Editing a minibinder against a Lentinula RING-domain protein

The target is a RING-type domain-containing protein from the fungus Lentinula, and the sequence used here may be just one domain of it.

Target sequence: MLNISVVKVAGIEKQLAEALEELDAAKEKIGRYEAAVEEDLSCDVCTLPAWQPCILPCGHSMCADCLYEDARHRRLSGRAIYSMKCGYCRSRITRAPIVSFDWQRRVDAMALEKGIPIPKRNPFKWPPAGTPKNHRSRIV

The binder has 65 residues and starts as: SMRNKILRIIAKILFILSELVSILSRGEDSEAAYEAYFKLRRTAKRIDYDVLLEEIEEEKRKKRQ

Co-folded model of the target and the binder:
Amino acid sequence: MLNISVVKVAGIEKQLAEALEELDAAKEKIGRYEAAVEEDLSCDVCTLPAWQPCILPCGHSMCADCLYEDARHRRLSGRAIYSMKCGYCRSRITRAPIVSFDWQRRVDAMALEKGIPIPKRNPFKWPPAGTPKNHRSRIV
Amino acid sequence: SMRNKILRIIAKILFILSELVSILSRGEDSEAAYEAYFKLRRTAKRIDYDVLLEEIEEEKRKKRQ
Repeated sequence: MLNISVVKVAGIEKQLAEALEELDAAKEKIGRYEAAVEEDLSCDVCTLPAWQPCILPCGHSMCADCLYEDARHRRLSGRAIYSMKCGYCRSRITRAPIVSFDWQRRVDAMALEKGIPIPKRNPFKWPPAGTPKNHRSRIV
Repeated sequence: SMRNKILRIIAKILFILSELVSILSRGEDSEAAYEAYFKLRRTAKRIDYDVLLEEIEEEKRKKRQ
């Protein structure tokens, strides 16, 4: 009787240990998945969440803030804004980048889950500020 | 916290330095200036974001008390 009870307890302890190992493995897999999702939703240029992700004509992406910062550098350094190029493939940005609202929605969902406040978004404007509408020497 | 206030000041200084880098590169075709501009701003934005995350975590801890 006592020896049977000891064997039964050892069997239950083995089952518990195996279940805890499976739980730990599942937690690690979930953690890796969550980390990969966060990285996929981040801007490669600034490493922050892509609050307003833009798809360039070449297919690569940058967040709108990074596009505006590129334009700002060009203005401050006296370079032409209409010569902006993709940072990945160097293709000219020949038309307005497109805001990916599906991507943006996934970033917003992540921010809500983590309790991160979503920053105020101004409407995306292209070309960036300072391009005259009727000035013949500035074409975008 | 005092640490977070100092970090936000450092971020502001980095933003200002990035502006000066661009202005001082006027008339030059300098990839180093372009790269320095973005590195300074990326670092400043990272500091501000990490401070925000820390403040959010502190608020969560206070709500549980």

The site on the target combines a helix carrying acidic Glu69 and Asp70 beside Arg72 and His73, a loop running from Val45 to Pro49, and a hydrophobic patch at Ile116 and Pro117. The binder's second helix lies across all three, while its first helix meets target Arg72, His73 and Leu76.

All structures and outcomes here come from computer prediction, not experiment. Each mutant is compared with the parent, the best design so far, and its edits carry forward only if it comes out ahead.

1. What does I23D+L52Q+L53M do to the starting design? Result: Predicted binding is reduced. Binder Ile23 and Leu52 rest against target Leu76 and Pro117, which their polar replacements only graze. Met53 still reaches target Ile116, but binder Ile56 no longer does. Thinner hydrophobic contact is a likely cost.

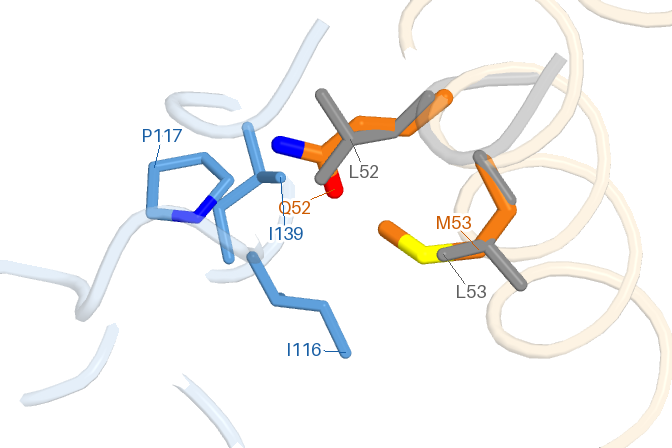
L52Q and L53M near target Ile116, Pro117 and Ile139, with old side chains gray, new ones orange and target residues blue. Only one of the repeated predictions is pictured each time, with dashes for its possible hydrogen bonds; some don't hold up in repeat predictions, and the text doesn't count them.

2. How does Y34E+Y37H+F38T fare? Result: Predicted binding is much weaker, and the binder cannot be placed reliably. The parent's three aromatic rings cover target Val45, Glu69, Asp70 and His73. Smaller, more polar side chains probably leave this surface exposed, and Glu34 would bring negative charge toward target Asp70.

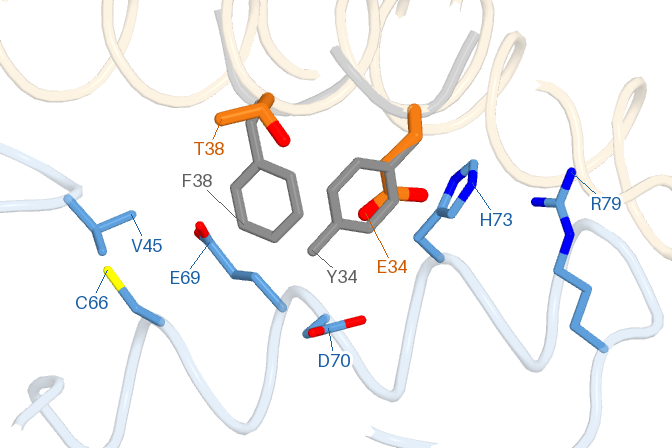
F38T and Y34E laid onto the parent's pose, near target Val45, Glu69, Asp70 and His73.

3. What happens with I23R+E31P+Y34W? Result: This mutant comes out ahead in the prediction and becomes the parent. Binder Trp34 keeps the hydrogen bond to target Asp70 and packs against Gly87 instead of His73. Arg23 still lies on target Leu76, and Pro31 makes no lasting contact. Binder Asp29 gains salt bridges to target Lys85 and Arg90, and Phe38 reaches target Cys66. This broader footprint may explain the gain, though no edit can be singled out.

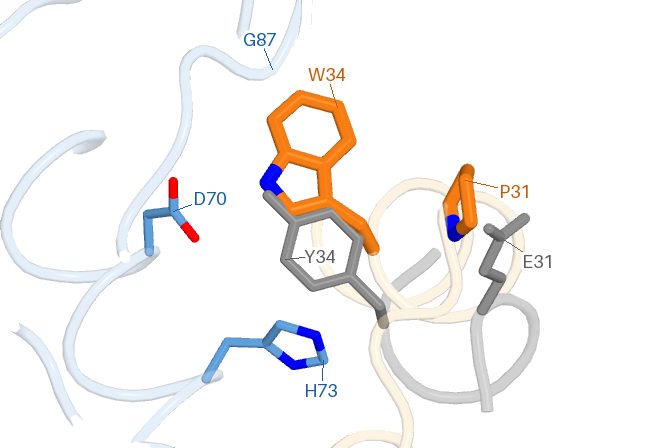
Y34W and E31P with target Asp70, His73 and Gly87.

4. What is the effect of Y37R+R42F+R46V? Result: It is predicted to impair binding severely, leaving no trustworthy pose. In the parent, binder Tyr37, Arg42 and Arg46 hydrogen-bond to the target backbone at Glu69, Val45 and Thr47, respectively. Phenylalanine and valine side chains cannot make such bonds, which plausibly frees the loop.

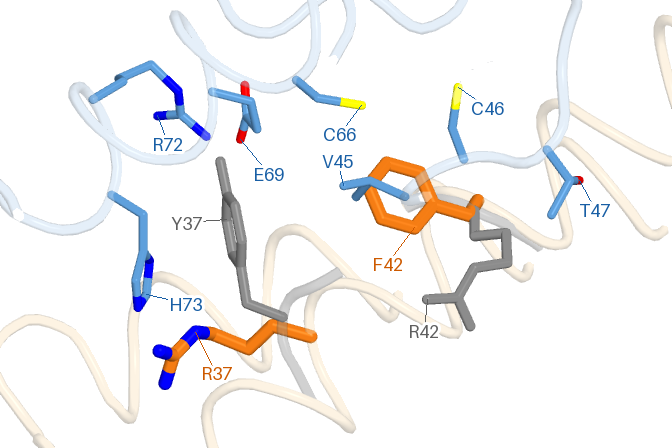
R42F and Y37R near target Val45, Cys46, Thr47, Glu69 and His73.

5. Does E19D+Y37F+F38M change anything? Result: Predicted binding is essentially unchanged, so the parent stays. Binder Asp19 preserves the salt bridge to target Arg72. Phe37 loses the hydroxyl's hydrogen bond but lies against target Glu69, Arg72 and His73, suggesting that the ring matters more. Met38 retains only target Glu69, a loss tolerated in this combination.

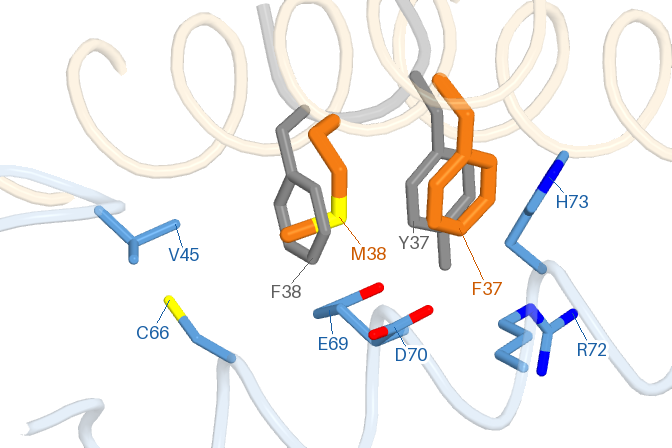
F38M and Y37F with target Val45, Glu69, Arg72 and His73.

6. Where does F38M+K45R+R46Y land? Result: Far behind in the prediction. Binder Tyr46 gives up the hydrogen bonds to target Thr47, and Arg45 pairs with target Asp65 instead of Glu69. Met38 again covers little, but since it was tolerated before, suspicion falls more on the other two edits.

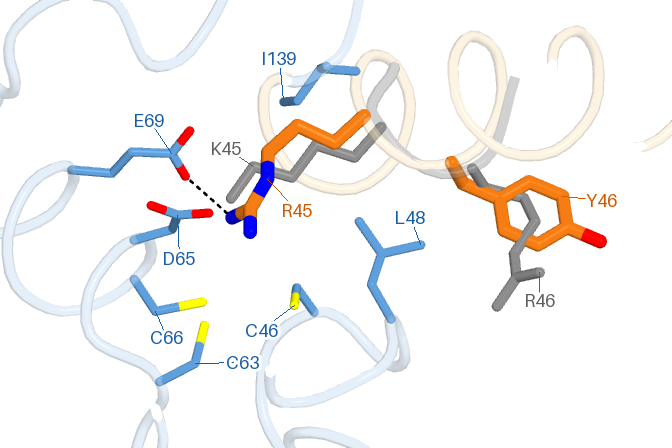
K45R and R46Y near target Cys46, Leu48, Asp65 and Glu69.

7. What comes of S22M+R23I+D29E? Result: The combination is computed to be strongly unfavorable, with no dependable placement. Methionine cannot reproduce binder Ser22's hydrogen bond to target His73, and the longer Glu29 may fit poorly where aspartate pairs with target Arg79, Lys85 and Arg90. Ile23 simply restores the starting residue.

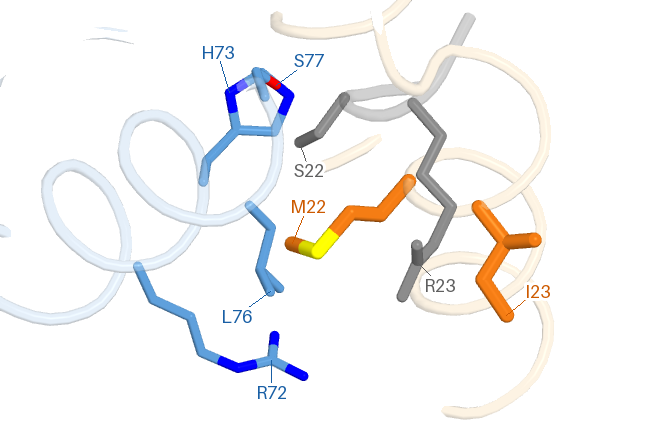
S22M and R23I near target Arg72, His73 and Leu76.

8. How does E19I+D29E+R41D compare? Result: Predicted binding is greatly reduced. Binder Ile19 cannot form the salt bridge to target Arg72, and Glu29 loses its pairings with the target's basic patch, only brushing Arg79. Asp41 turns an attraction to target Glu69 into a meeting of like charges. All three probably worsen the electrostatic fit.

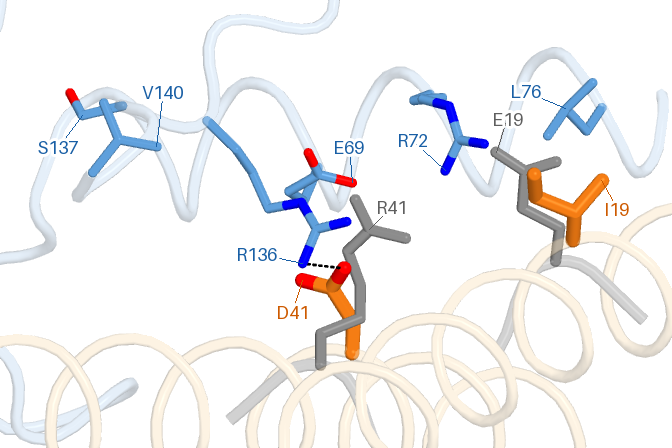
R41D and E19I with target Glu69, Arg72 and Leu76.

9. What does S25Q+F38K+L52Y do? Result: It falls well behind in the prediction. Binder Lys38 abandons the ring's packing across target Val45, Cys66, Glu69 and Asp70, and Trp34 loses its hydrogen bond to Asp70. Positions 25 and 52 contribute little before or after, making the lysine the likeliest cause.

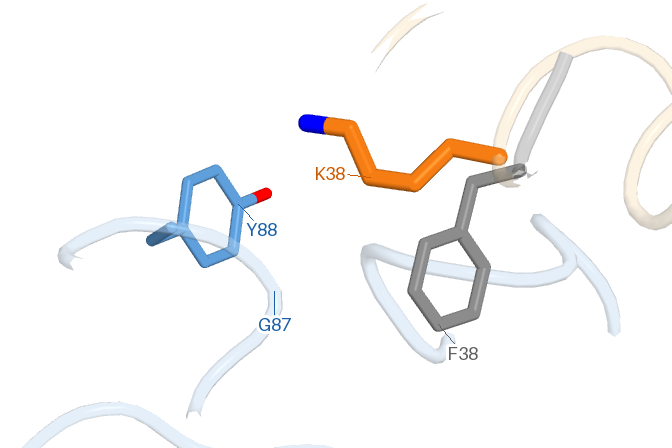
F38K near target Gly87 and Tyr88, with the old binder laid onto the new pose.

10. What about F38M+R42N+L53W? Result: Predicted binding drops sharply. Binder Met38 covers less than phenylalanine, and the shorter Asn42 keeps the bond to target Val45's backbone but loses Thr47. Trp53 actually extends its contact from target Ile116 to Gly115 and Pro117. The contacts do not fully explain so large a fall.

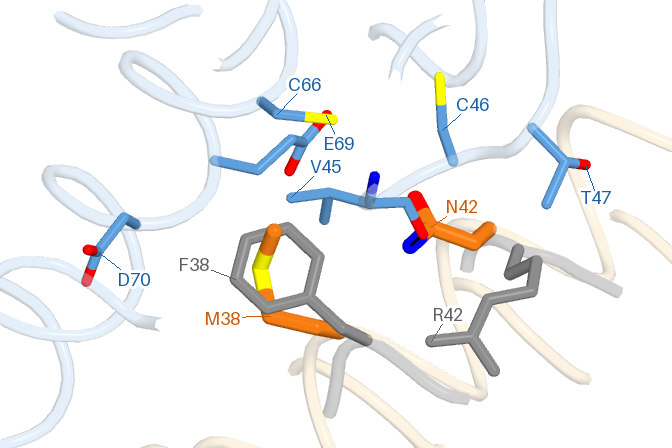
F38M and R42N with target Val45, Cys46, Thr47, Cys66 and Glu69.

11. How does S22F+S25L+D48Y turn out? Result: It is predicted to impair binding markedly. Binder Phe22 touches target His73 without hydrogen-bonding to it, while Leu25 and Tyr48 add almost nothing. The binder shifts and its first helix loses packing on target Leu76, perhaps because the ring needs more room than serine.

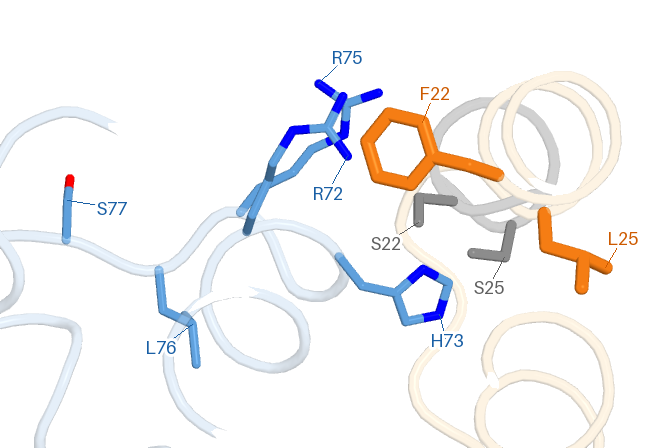
S22F and S25L near target His73, Leu76 and Ser77.

12. What follows from F38K+R42Y+Y49E? Result: Predicted binding is far weaker. Binder Lys38 again makes scant contact, and Tyr42 packs on the target loop without arginine's bond to Val45. Glu49 keeps target Leu48 but loses Pro49 and Ile116, nonpolar partners that presumably suit a ring better. The pose also moves.

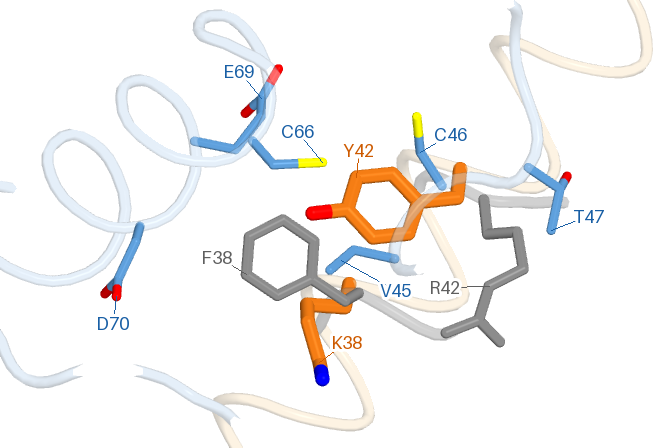
R42Y and F38K with target Val45, Cys46, Thr47 and Cys66.

13. What does F15N+Y37L+R46M bring? Result: A large predicted loss, with the binder's position left uncertain. Leu37 removes the ring lying on target Glu69 and His73, and Met46 cannot replace arginine's bonds to target Thr47. Binder Phe15 has no regular target contact, so any effect there is probably indirect.

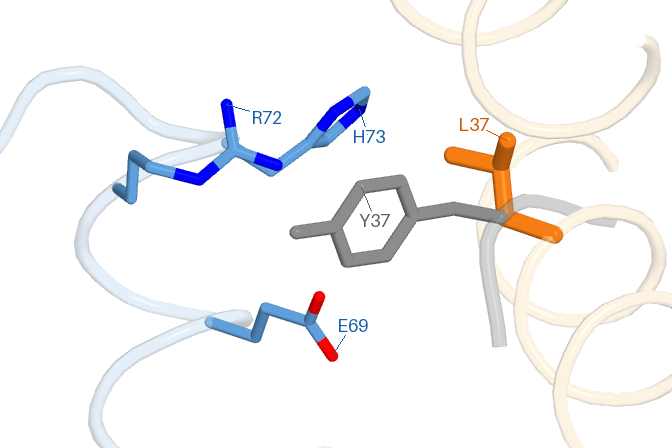
Y37L near target Glu69, Arg72 and His73.

14. How does S22A+S25N+W34H perform? Result: It is computed to be highly unfavorable. Binder Ala22 loses the hydrogen bond to target His73, hinting that small size alone is not enough. His34 still bonds to target Asp70 but trades Gly87 for His73, and binder Asp29 loses target Lys85. Asn25 stays peripheral.

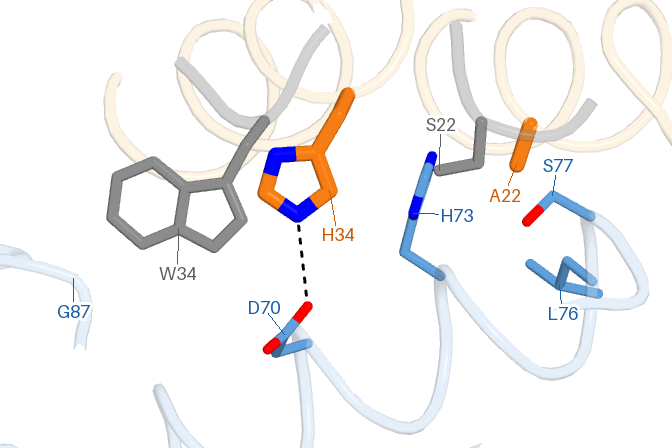
S22A and W34H with target Asp70, His73, Leu76 and Gly87.

15. What happens with S22W+R23K+R42E? Result: Predicted binding is much reduced. Binder Trp22 leaves target His73 for Arg72 and Arg75 as the pose shifts, and Lys23 no longer rests on target Leu76. Glu42 keeps only target Cys46, since a carboxylate cannot donate a hydrogen bond to the backbone. The new contacts apparently fail to compensate.

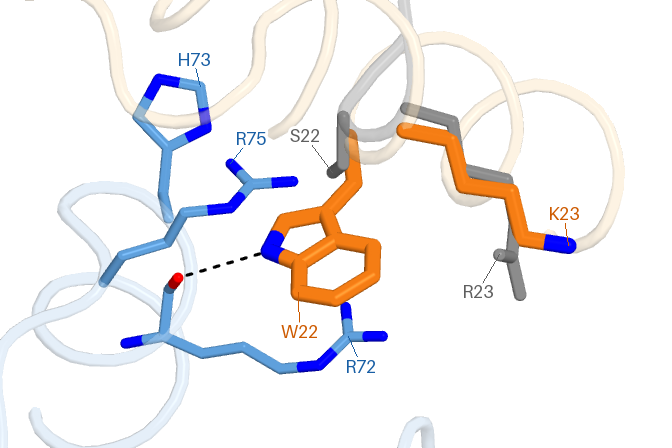
S22W and R23K near target Arg72, His73 and Arg75, with the old binder laid onto the new pose.

16. What is the effect of R23I+S25N+Y49W? Result: The prediction is about level, and the parent is kept. Binder Ile23 packs on target Leu76 without placing a positive charge near Arg72, while Trp49 adds target Trp51 to tyrosine's contacts. Ile23 and Asn25 are tolerated here, which shifts suspicion onto their companion edits in mutants 7 and 14.

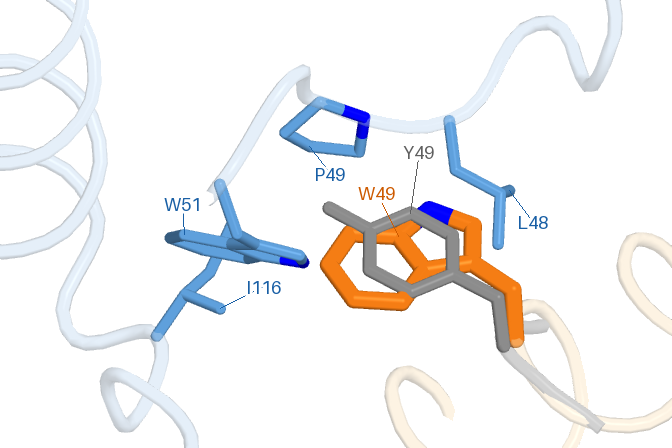
Y49W with target Leu48, Pro49, Trp51 and Ile116.

17. Where does S22R+F38M+K60R end up? Result: It trails by a wide margin in the prediction. Binder Arg22 loses the bond to target His73 and sits near positively charged Arg72 and Arg75, a likely reason the pose shifts. Met38 touches only target Cys66, and Arg60 moves its hydrogen bond from the backbone of target Lys114 to Gly115.

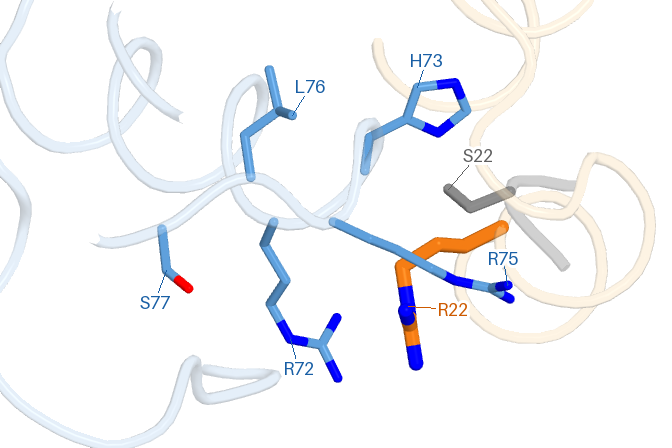
S22R near target Arg72, His73 and Arg75.

18. How does R26K+D48E+Y49W fare? Result: Predicted binding is improved, and this becomes the parent. Binder Trp49 spreads across target Leu48, Pro49, Trp51, Ile116 and now Ile139, while Lys26 and Glu48 make little or no contact. Wider hydrophobic coverage is a plausible reason, but Trp49 brought no net gain in mutant 16, so the credit belongs to the combination.

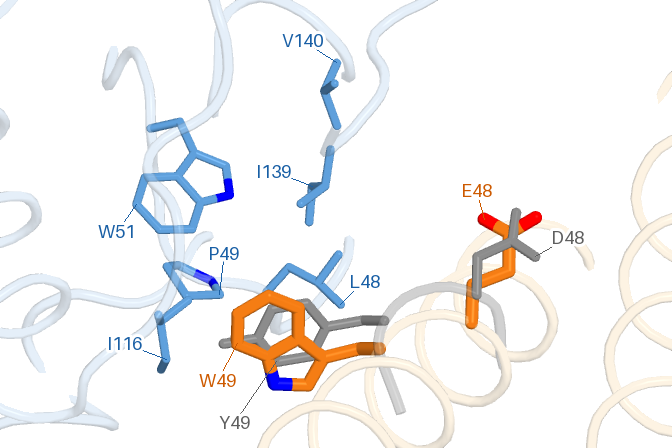
Y49W and D48E with target Leu48, Pro49, Trp51, Ile116 and Ile139.

19. What does F38N+K45L+R46K do? Result: Predicted binding weakens substantially. Binder Asn38 only skims target Val45, and Leu45 keeps target Leu48 but forfeits the salt bridge to Glu69, as does binder Arg41. Lys46 loses target Thr47 despite keeping its charge, suggesting that arginine's reach and hydrogen-bonding geometry matter.

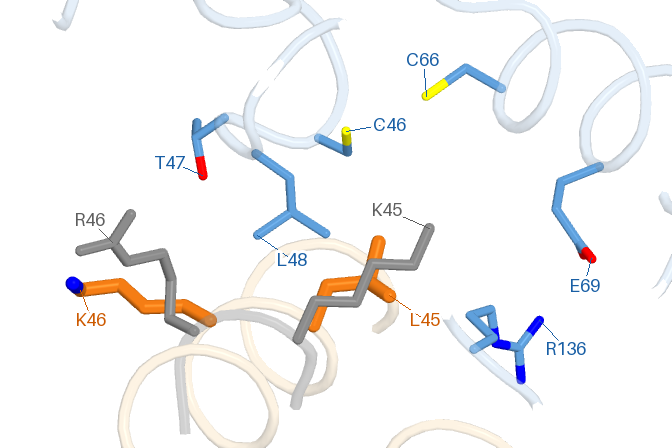
K45L and R46K near target Thr47, Leu48 and Glu69.

The best design overall is mutant 18, carrying I23R+R26K+E31P+Y34W+D48E+Y49W. It ranks far ahead of the start in the prediction, with a confidently modelled interface.

Final sequence: SMRNKILRIIAKILFILSELVSRLSKGEDSPAAWEAYFKLRRTAKRIEWDVLLEEIEEEKRKKRQ

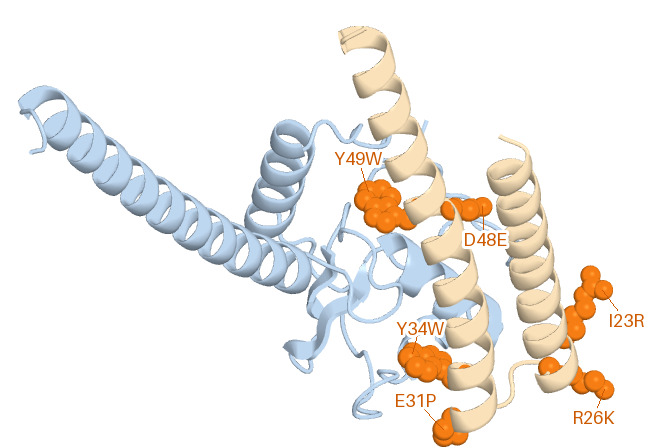
The final complex, with the target pale blue, the binder pale orange and side chains that differ from the start as orange spheres.

What does this target want? Because the edits came in groups, the lessons for single positions are inferences. The predictions favor an aromatic core at binder positions 34, 37 and 38, covering the target helix around Glu69, Asp70 and His73. Tryptophan at 34 also supplies a hydrogen bond, while phenylalanine at 37 and methionine at 38 are tolerated in one combination. A large ring at 49 suits the target's Leu48–Pro49–Trp51 patch, backed by hydrophobic residues at binder 52, 53 and 56.

Around that core, the predictions favor binder Arg42 and Arg46 for bonding to the target loop's backbone, and Arg41 and Lys45 opposite target Glu69. They also favor an acid at binder 19 facing target Arg72, Asp29 by the target's Lys85 and Arg90, and a small, hydrogen-bonding Ser22 at target His73. They argue against replacing binder Ser22, Arg42 or Arg46, lengthening Asp29, putting polar or charged side chains at 38, or facing target Glu69 with another acid.